A tryptophan in a loop of the bacterial YdhG-like domain-containing protein lies at the centre of the site considered here, surrounded by side chains of a designed nanobody. All structures and changes in binding described below are computed predictions, and none has been measured.

Target sequence: MWKCPKCGREFKNTEQDHFCGKPNSIDEYIAAQSESVRPLLQSIRETIHAAAPEATEKISWQMPTFWQDENLIHFAAFKKHIGIYPGGEATAEFAERLAGYRTSKGAIQLPLGKPIDDELIADIVAWRIRRKAKGSEIT

Starting nanobody: QLQLVESGGGLVQAGGSLRLSCTASGSSDDYGWFRQGPGKEREFVAYIFVGVDFTYYADSVKGRFTISRDNAKNTLYLQMNSLKSEDTAVYYCAAEVYLGGGFGDVWGKGTRVTVSS

Folding the sequences together gives this model.
Amino acid sequence: MWKCPKCGREFKNTEQDHFCGKPNSIDEYIAAQSESVRPLLQSIRETIHAAAPEATEKISWQMPTFWQDENLIHFAAFKKHIGIYPGGEATAEFAERLAGYRTSKGAIQLPLGKPIDDELIADIVAWRIRRKAKGSEIT
Amino acid sequence: QLQLVESGGGLVQAGGSLRLSCTASGSSDDYGWFRQGPGKEREFVAYIFVGVDFTYYADSVKGRFTISRDNAKNTLYLQMNSLKSEDTAVYYCAAEVYLGGGFGDVWGKGTRVTVSS
Repeated sequence: MWKCPKCGREFKNTEQDHFCGKPNSIDEYIAAQSESVRPLLQSIRETIHAAAPEATEKISWQMPTFWQDENLIHFAAFKKHIGIYPGGEATAEFAERLAGYRTSKGAIQLPLGKPIDDELIADIVAWRIRRKAKGSEIT
Repeated sequence: QLQLVESGGGLVQAGGSLRLSCTASGSSDDYGWFRQGPGKEREFVAYIFVGVDFTYYADSVKGRFTISRDNAKNTLYLQMNSLKSEDTAVYYCAAEVYLGGGFGDVWGKGTRVTVSS
């Protein structure tokens, strides 16, 4: 294993070409955010983990991600909201429960001034896992 | 190993448009375009996260550049409009993949874009 001396990311190959300077972990990502949003991000992270205990945490480019054989869900902090990205099938399936949120193709905006609906997040993650499992069972 | 091949670079006048293509020999959930200008470090331009239908742009290109993907052709695109001299760079297609023991970056060789004033 080779560890980049600039960013600390680890790779199998010595001097692996890579984008340097992104967070190495969801911990580092959260630590770089304003103090007011860190507990919200940590709560969302823990909610997703509880719903997807087999998933791996990673940073997809610069965005916190849970991955289980493929990207399961992403999240990130923005100036006035936290973005949740479960994909277009998920936002369509949960459209009625999402009626009170701003949404777009595969994206949900969670306003910073509103309590986080942990049950909704957990249900979306569980649905994503069941959806993937059905696809895999056919083979 | 996943391989990425860029094409579509060239010389273009400021205000012009250009579309870059990147053909992948395998699959990933995470693709992006990066660029490196003369004497600068590589910087992100646009990300696309496959399956979640999400794209994200650097502030410097927002509203001018569009990333997209044709899943059937396994090809990533970058449509660049309203080009500026500051957009002159080598543009790299990139993907993040599981590399055994962790996730890593895969890079194309790059395609050169020169924007003349």

Numbering is sequential along each chain and follows no antibody convention. The target's tryptophan, W61, meets binder residues D30, F34, Y47, F49, A94 and E96. On one side, binder D105 and W107 lie against the target's D17–F19 loop; on another, binder V52 and F54 reach target Y85. Each trial makes replacements in the parent, meaning the best binder so far.

The first trial makes F54->T/F103->L, and the predicted result is a large loss of binding. Threonine keeps target Y85 but gives up M63, while leucine leaves target K58 and W67 and only grazes R9 and I59. Lost aromatic surface is a plausible cause, though the two effects cannot be separated.

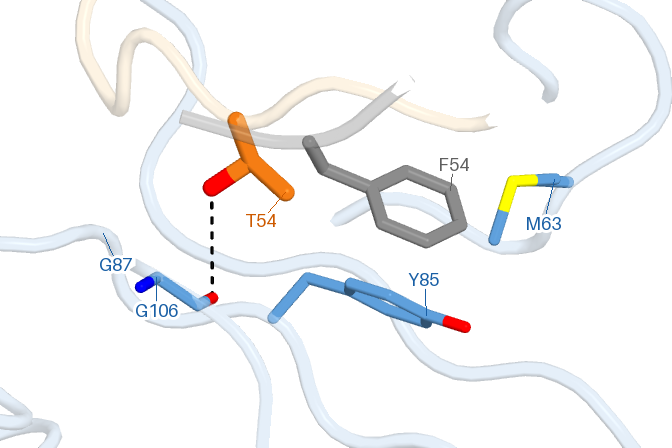
F54->T near target M63 and Y85, with the old side chain gray, the new one orange and target residues blue. Each close-up shows one of several predicted models, with close polar atoms joined by dashes; only those that persist from model to model count as bonds in the text.

V52->I pushes modelled binding downward. Isoleucine meets the same target residues as valine, H74, Y85 and P86, while elsewhere binder W107 loses target D17. The extra carbon may fit poorly, but the local contacts do not show why.

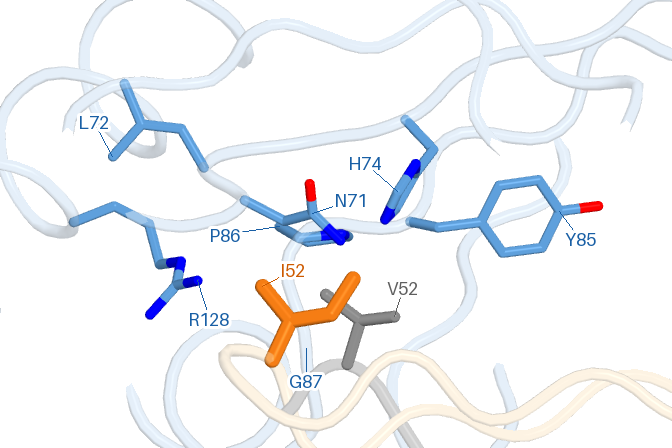
V52->I among target H74, Y85 and P86.

Given G51->A/D105->P, the variant is expected to surpass the parent in binding, and it becomes the new parent. Alanine rests against target E70 and N71. Proline trades aspartate's salt bridge to target R9 and hydrogen bond to the F19 backbone for packing against both H18 and F19, an aromatic surface that may suit its nonpolar ring. This trial alone cannot apportion the gain.

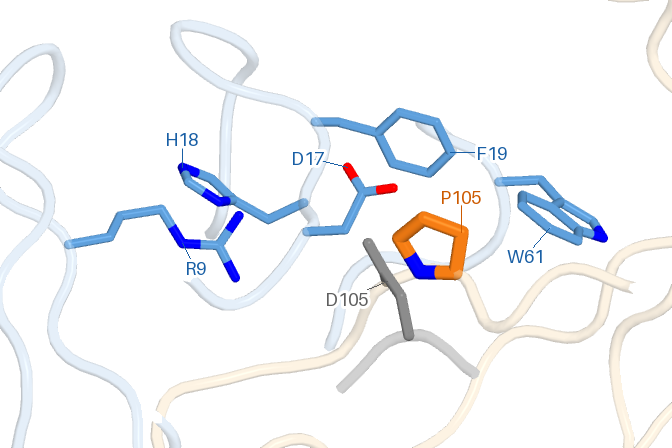
D105->P beside target R9, H18 and F19.

In the calculations, E96->Y is predicted to weaken binding. Tyrosine retains target S60 and W61 and adds F19, but lacks glutamate's hydrogen bond to the W61 backbone. That bond may be worth more than the added surface, although binder Y56 also loses target M63 and F78.

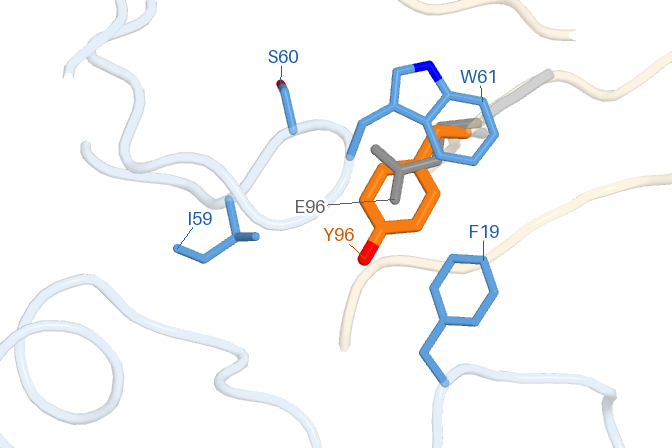
E96->Y with target F19, S60 and W61.

The prediction for G32->F is a large loss of binding. Glycine only brushes target W61, and with phenylalanine the binder cannot be placed reliably. There is probably no room for a ring so near the tryptophan.

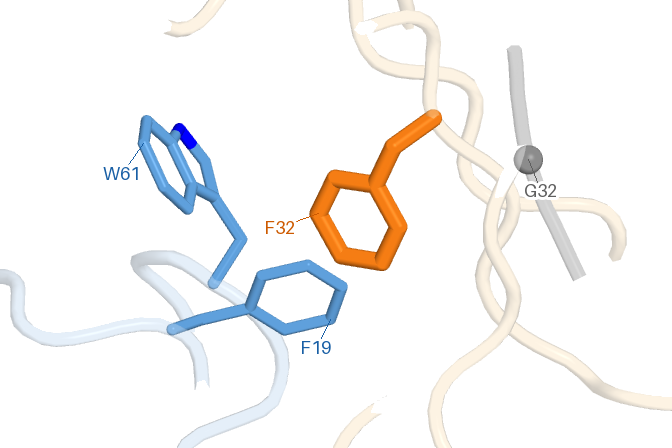
G32->F near target F19 and W61.

G102->I moves computed binding in neither direction and is not retained. Where glycine skims target R9 and N24, isoleucine lies against F11. Binder L99 meanwhile loses its packing against target F11 and Q16, so one contact may simply displace another.

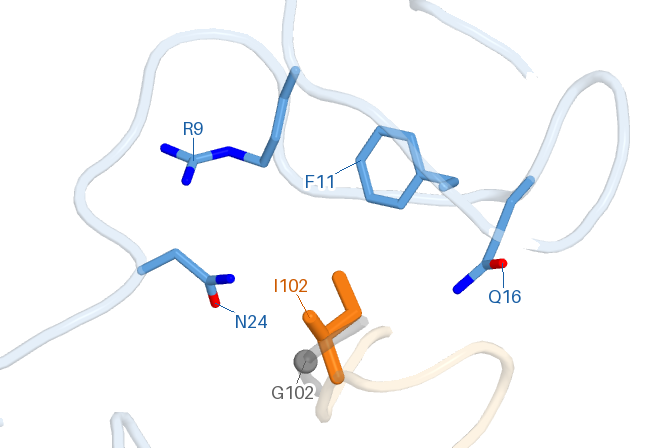
G102->I with target R9, F11, Q16 and N24.

With F103->E, the variant is expected to bind about as well as the parent, which stays in place. Both side chains lie along target K58, and glutamate adds a salt bridge to it. The cost of stripping water from the charges may offset their attraction.

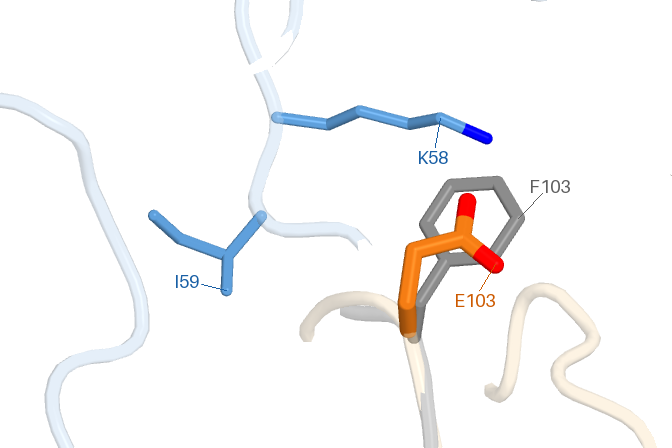
F103->E beside target K58 and I59.

P105->H is predicted to weaken binding. Histidine keeps target H18 and F19, adds D17 and W61, and hydrogen-bonds through its backbone to Q16 and D17. However, binder A94 loses target W61 and binder Y56 loses target M63 and F78, suggesting that the larger ring unsettles the fit elsewhere.

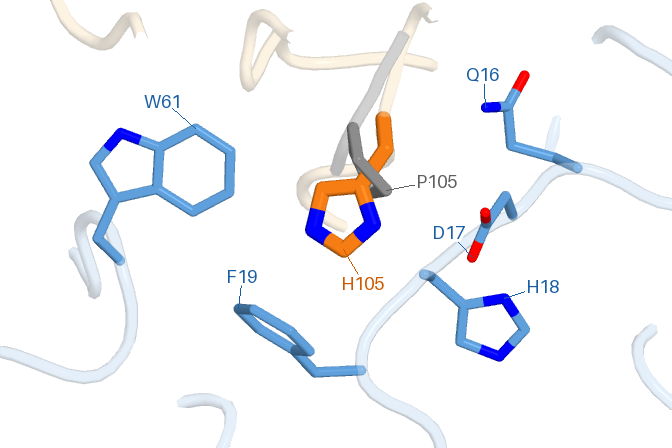
P105->H among target Q16, D17, H18, F19 and W61.

For Y47->D/P105->L, the computed outcome is a severe loss of binding. In the parent, tyrosine meets target W61 and proline meets H18 and F19; the variant has no dependable bound arrangement. Exchanging a ring beside the tryptophan for a charge could be costly, but leucine may also contribute.

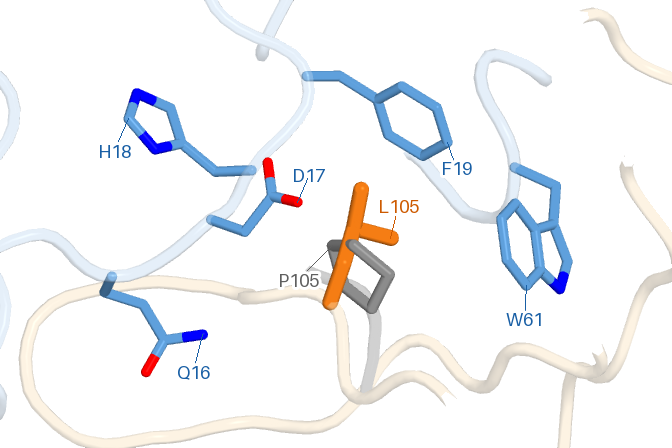
P105->L near target H18, F19 and W61.

A94->S leaves predicted binding essentially where it is, and alanine is kept. Both residues touch target W61, so this position appears to tolerate a hydroxyl on a small side chain without benefiting from it.

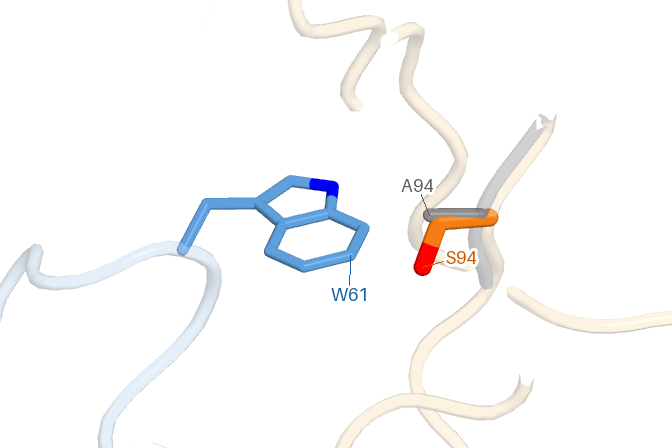
A94->S beside target W61.

Given D30->V, binding is expected to fall far short of the parent's. Aspartate forms a salt bridge with target K58 and hydrogen bonds with S60 and N71, whereas valine preserves only the packing against W61. Binder E96 takes up bonds to target K58 and S60, apparently without compensating, and binder Y31 loses its backbone hydrogen bond to the tryptophan.

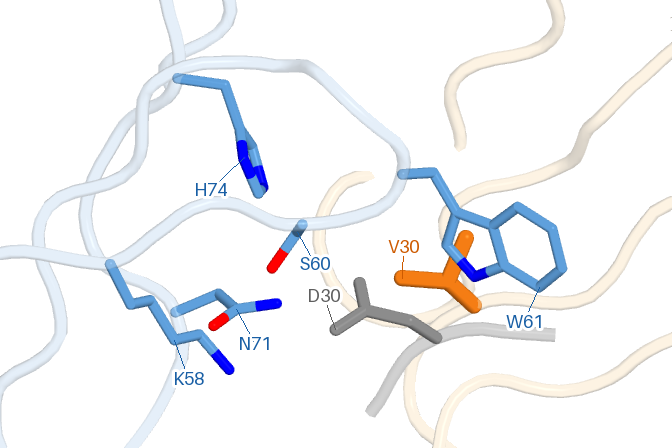
D30->V among target K58, S60, W61 and N71.

In the calculations, A51->G is predicted to strengthen binding, and this variant, still carrying P105, becomes the parent. Glycine largely gives up alanine's packing against target E70 and N71, but the backbones of binder D29 and V50 gain hydrogen bonds to N71. Removing the methyl group may let the binder's loops settle more favorably around that asparagine.

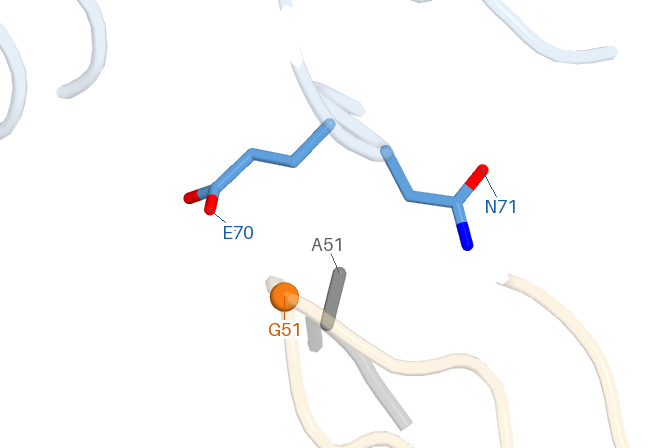
A51->G beside target E70 and N71.

The prediction for P105->V is no appreciable change in binding, and proline stays. Valine lies against target F19 and W61 instead of H18 and F19, and its backbone bonds to Q16 and D17. Histidine makes those bonds too yet fares worse, so compact nonpolar shape seems the more useful property.

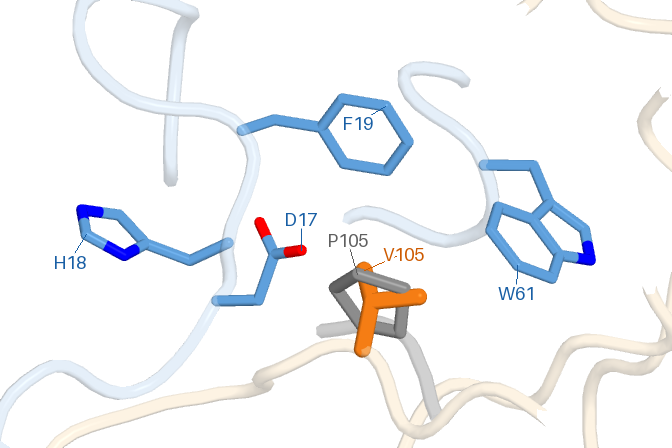
P105->V with target D17, H18, F19 and W61.

Y56->W shifts modelled binding very little and is not carried forward. Tryptophan keeps target F78 and exchanges M63 for Y85, which suggests that either aromatic side chain can cover this hydrophobic patch.

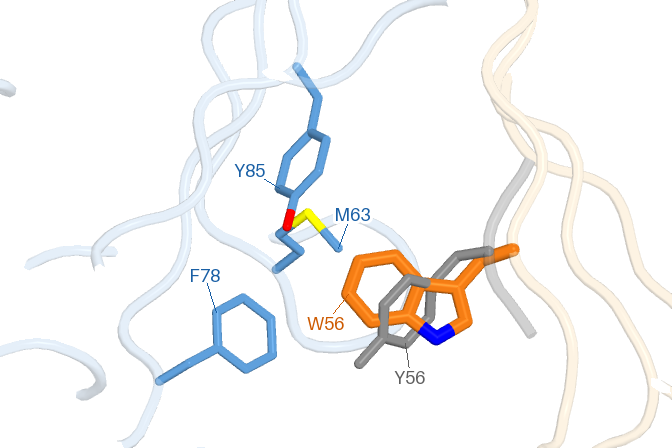
Y56->W among target M63, F78 and Y85.

With D29->F/F49->A, the variant is expected to bind far less well than the parent. Position 29 loses its hydrogen bonds to target W67 and N71 and finds no lasting partner. Alanine at 49 retains target H74 but cannot reach S60, W61 or M63. Either the polar or the aromatic loss could explain the result.

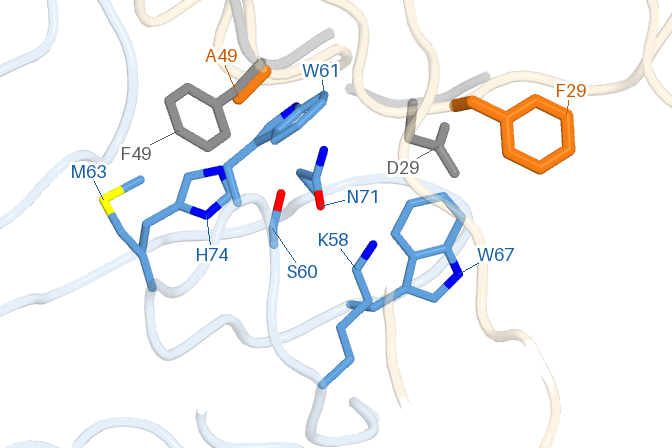
D29->F/F49->A with target S60, W61, M63, W67, N71 and H74.

Y31->S is predicted to weaken binding greatly. The backbone hydrogen bond to target W61 survives, so this residue's own contacts do not explain the loss. Binder D29 loses its bond to target N71, and binder D30 its packing against target S60, hinting that the tyrosine supports the shape of their loop.

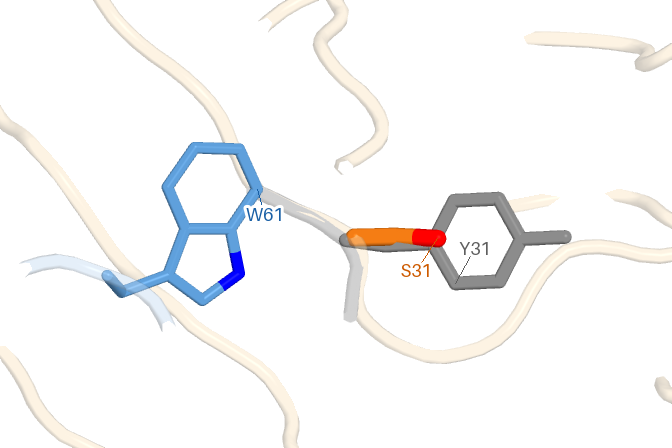
Y31->S near target W61.

The computed outcome of Y98->F/P105->D is a large loss of binding. Phenylalanine reaches target W67, where tyrosine has no stable contact. Aspartate recovers its bonds to target R9 and the F19 backbone but lacks proline's packing against F19, and the binder shifts on the target. The return of aspartate may account for the loss, although the replacement at 98 is not tested alone.

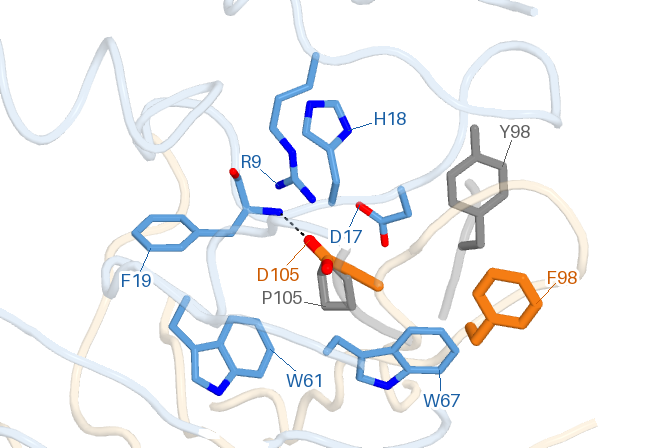
Y98->F/P105->D with target R9, H18, F19 and W67.

V50->I leaves predicted binding about level, and the parent is retained. Both residues hydrogen-bond to target N71 through the backbone, an interaction that presumably depends little on one extra side-chain carbon.

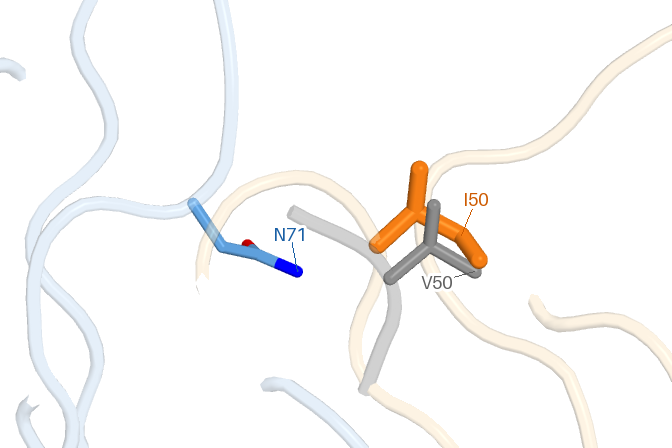
V50->I beside target N71.

The best design is the parent produced by A51->G. Because that replacement restores the original glycine, the design differs from the start only by D105->P, which therefore accounts for its far stronger predicted binding.

Final nanobody: QLQLVESGGGLVQAGGSLRLSCTASGSSDDYGWFRQGPGKEREFVAYIFVGVDFTYYADSVKGRFTISRDNAKNTLYLQMNSLKSEDTAVYYCAAEVYLGGGFGPVWGKGTRVTVSS

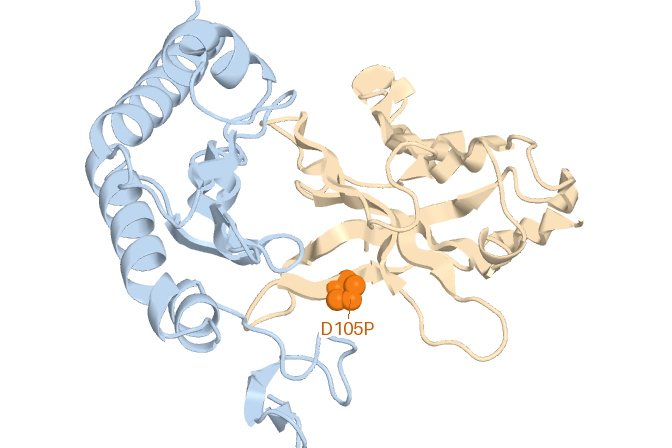
The whole final complex, with the target pale blue, the binder pale orange and the side chain changed by D105->P as orange spheres.

The predictions favor a binder that encloses target W61 with the aromatic side chains of F34, Y47 and F49, while keeping glycine at 32 and a small residue at 94. The support for those rings comes from their contacts and, for 47 and 49, from paired replacements only. Around this core, the predictions favor aspartate at binder position 30 to engage target K58, S60 and N71, and glutamate at 96 to bond to the target's W61 backbone. Against the target's H18 and F19, position 105 does best with a compact nonpolar residue, proline or valine, in preference to aspartate or histidine.

Tyrosine at 31, glycine at 51 and valine at 52 are also favored in the binder, whereas positions 50, 56, 102 and 103 each accept a single replacement without predicted benefit. The changes to avoid are added bulk close to the tryptophan, removal of the polar anchors around it, and loss of the rings at 54 and 103 together. On this surface, an extra contact or salt bridge does not by itself raise predicted binding.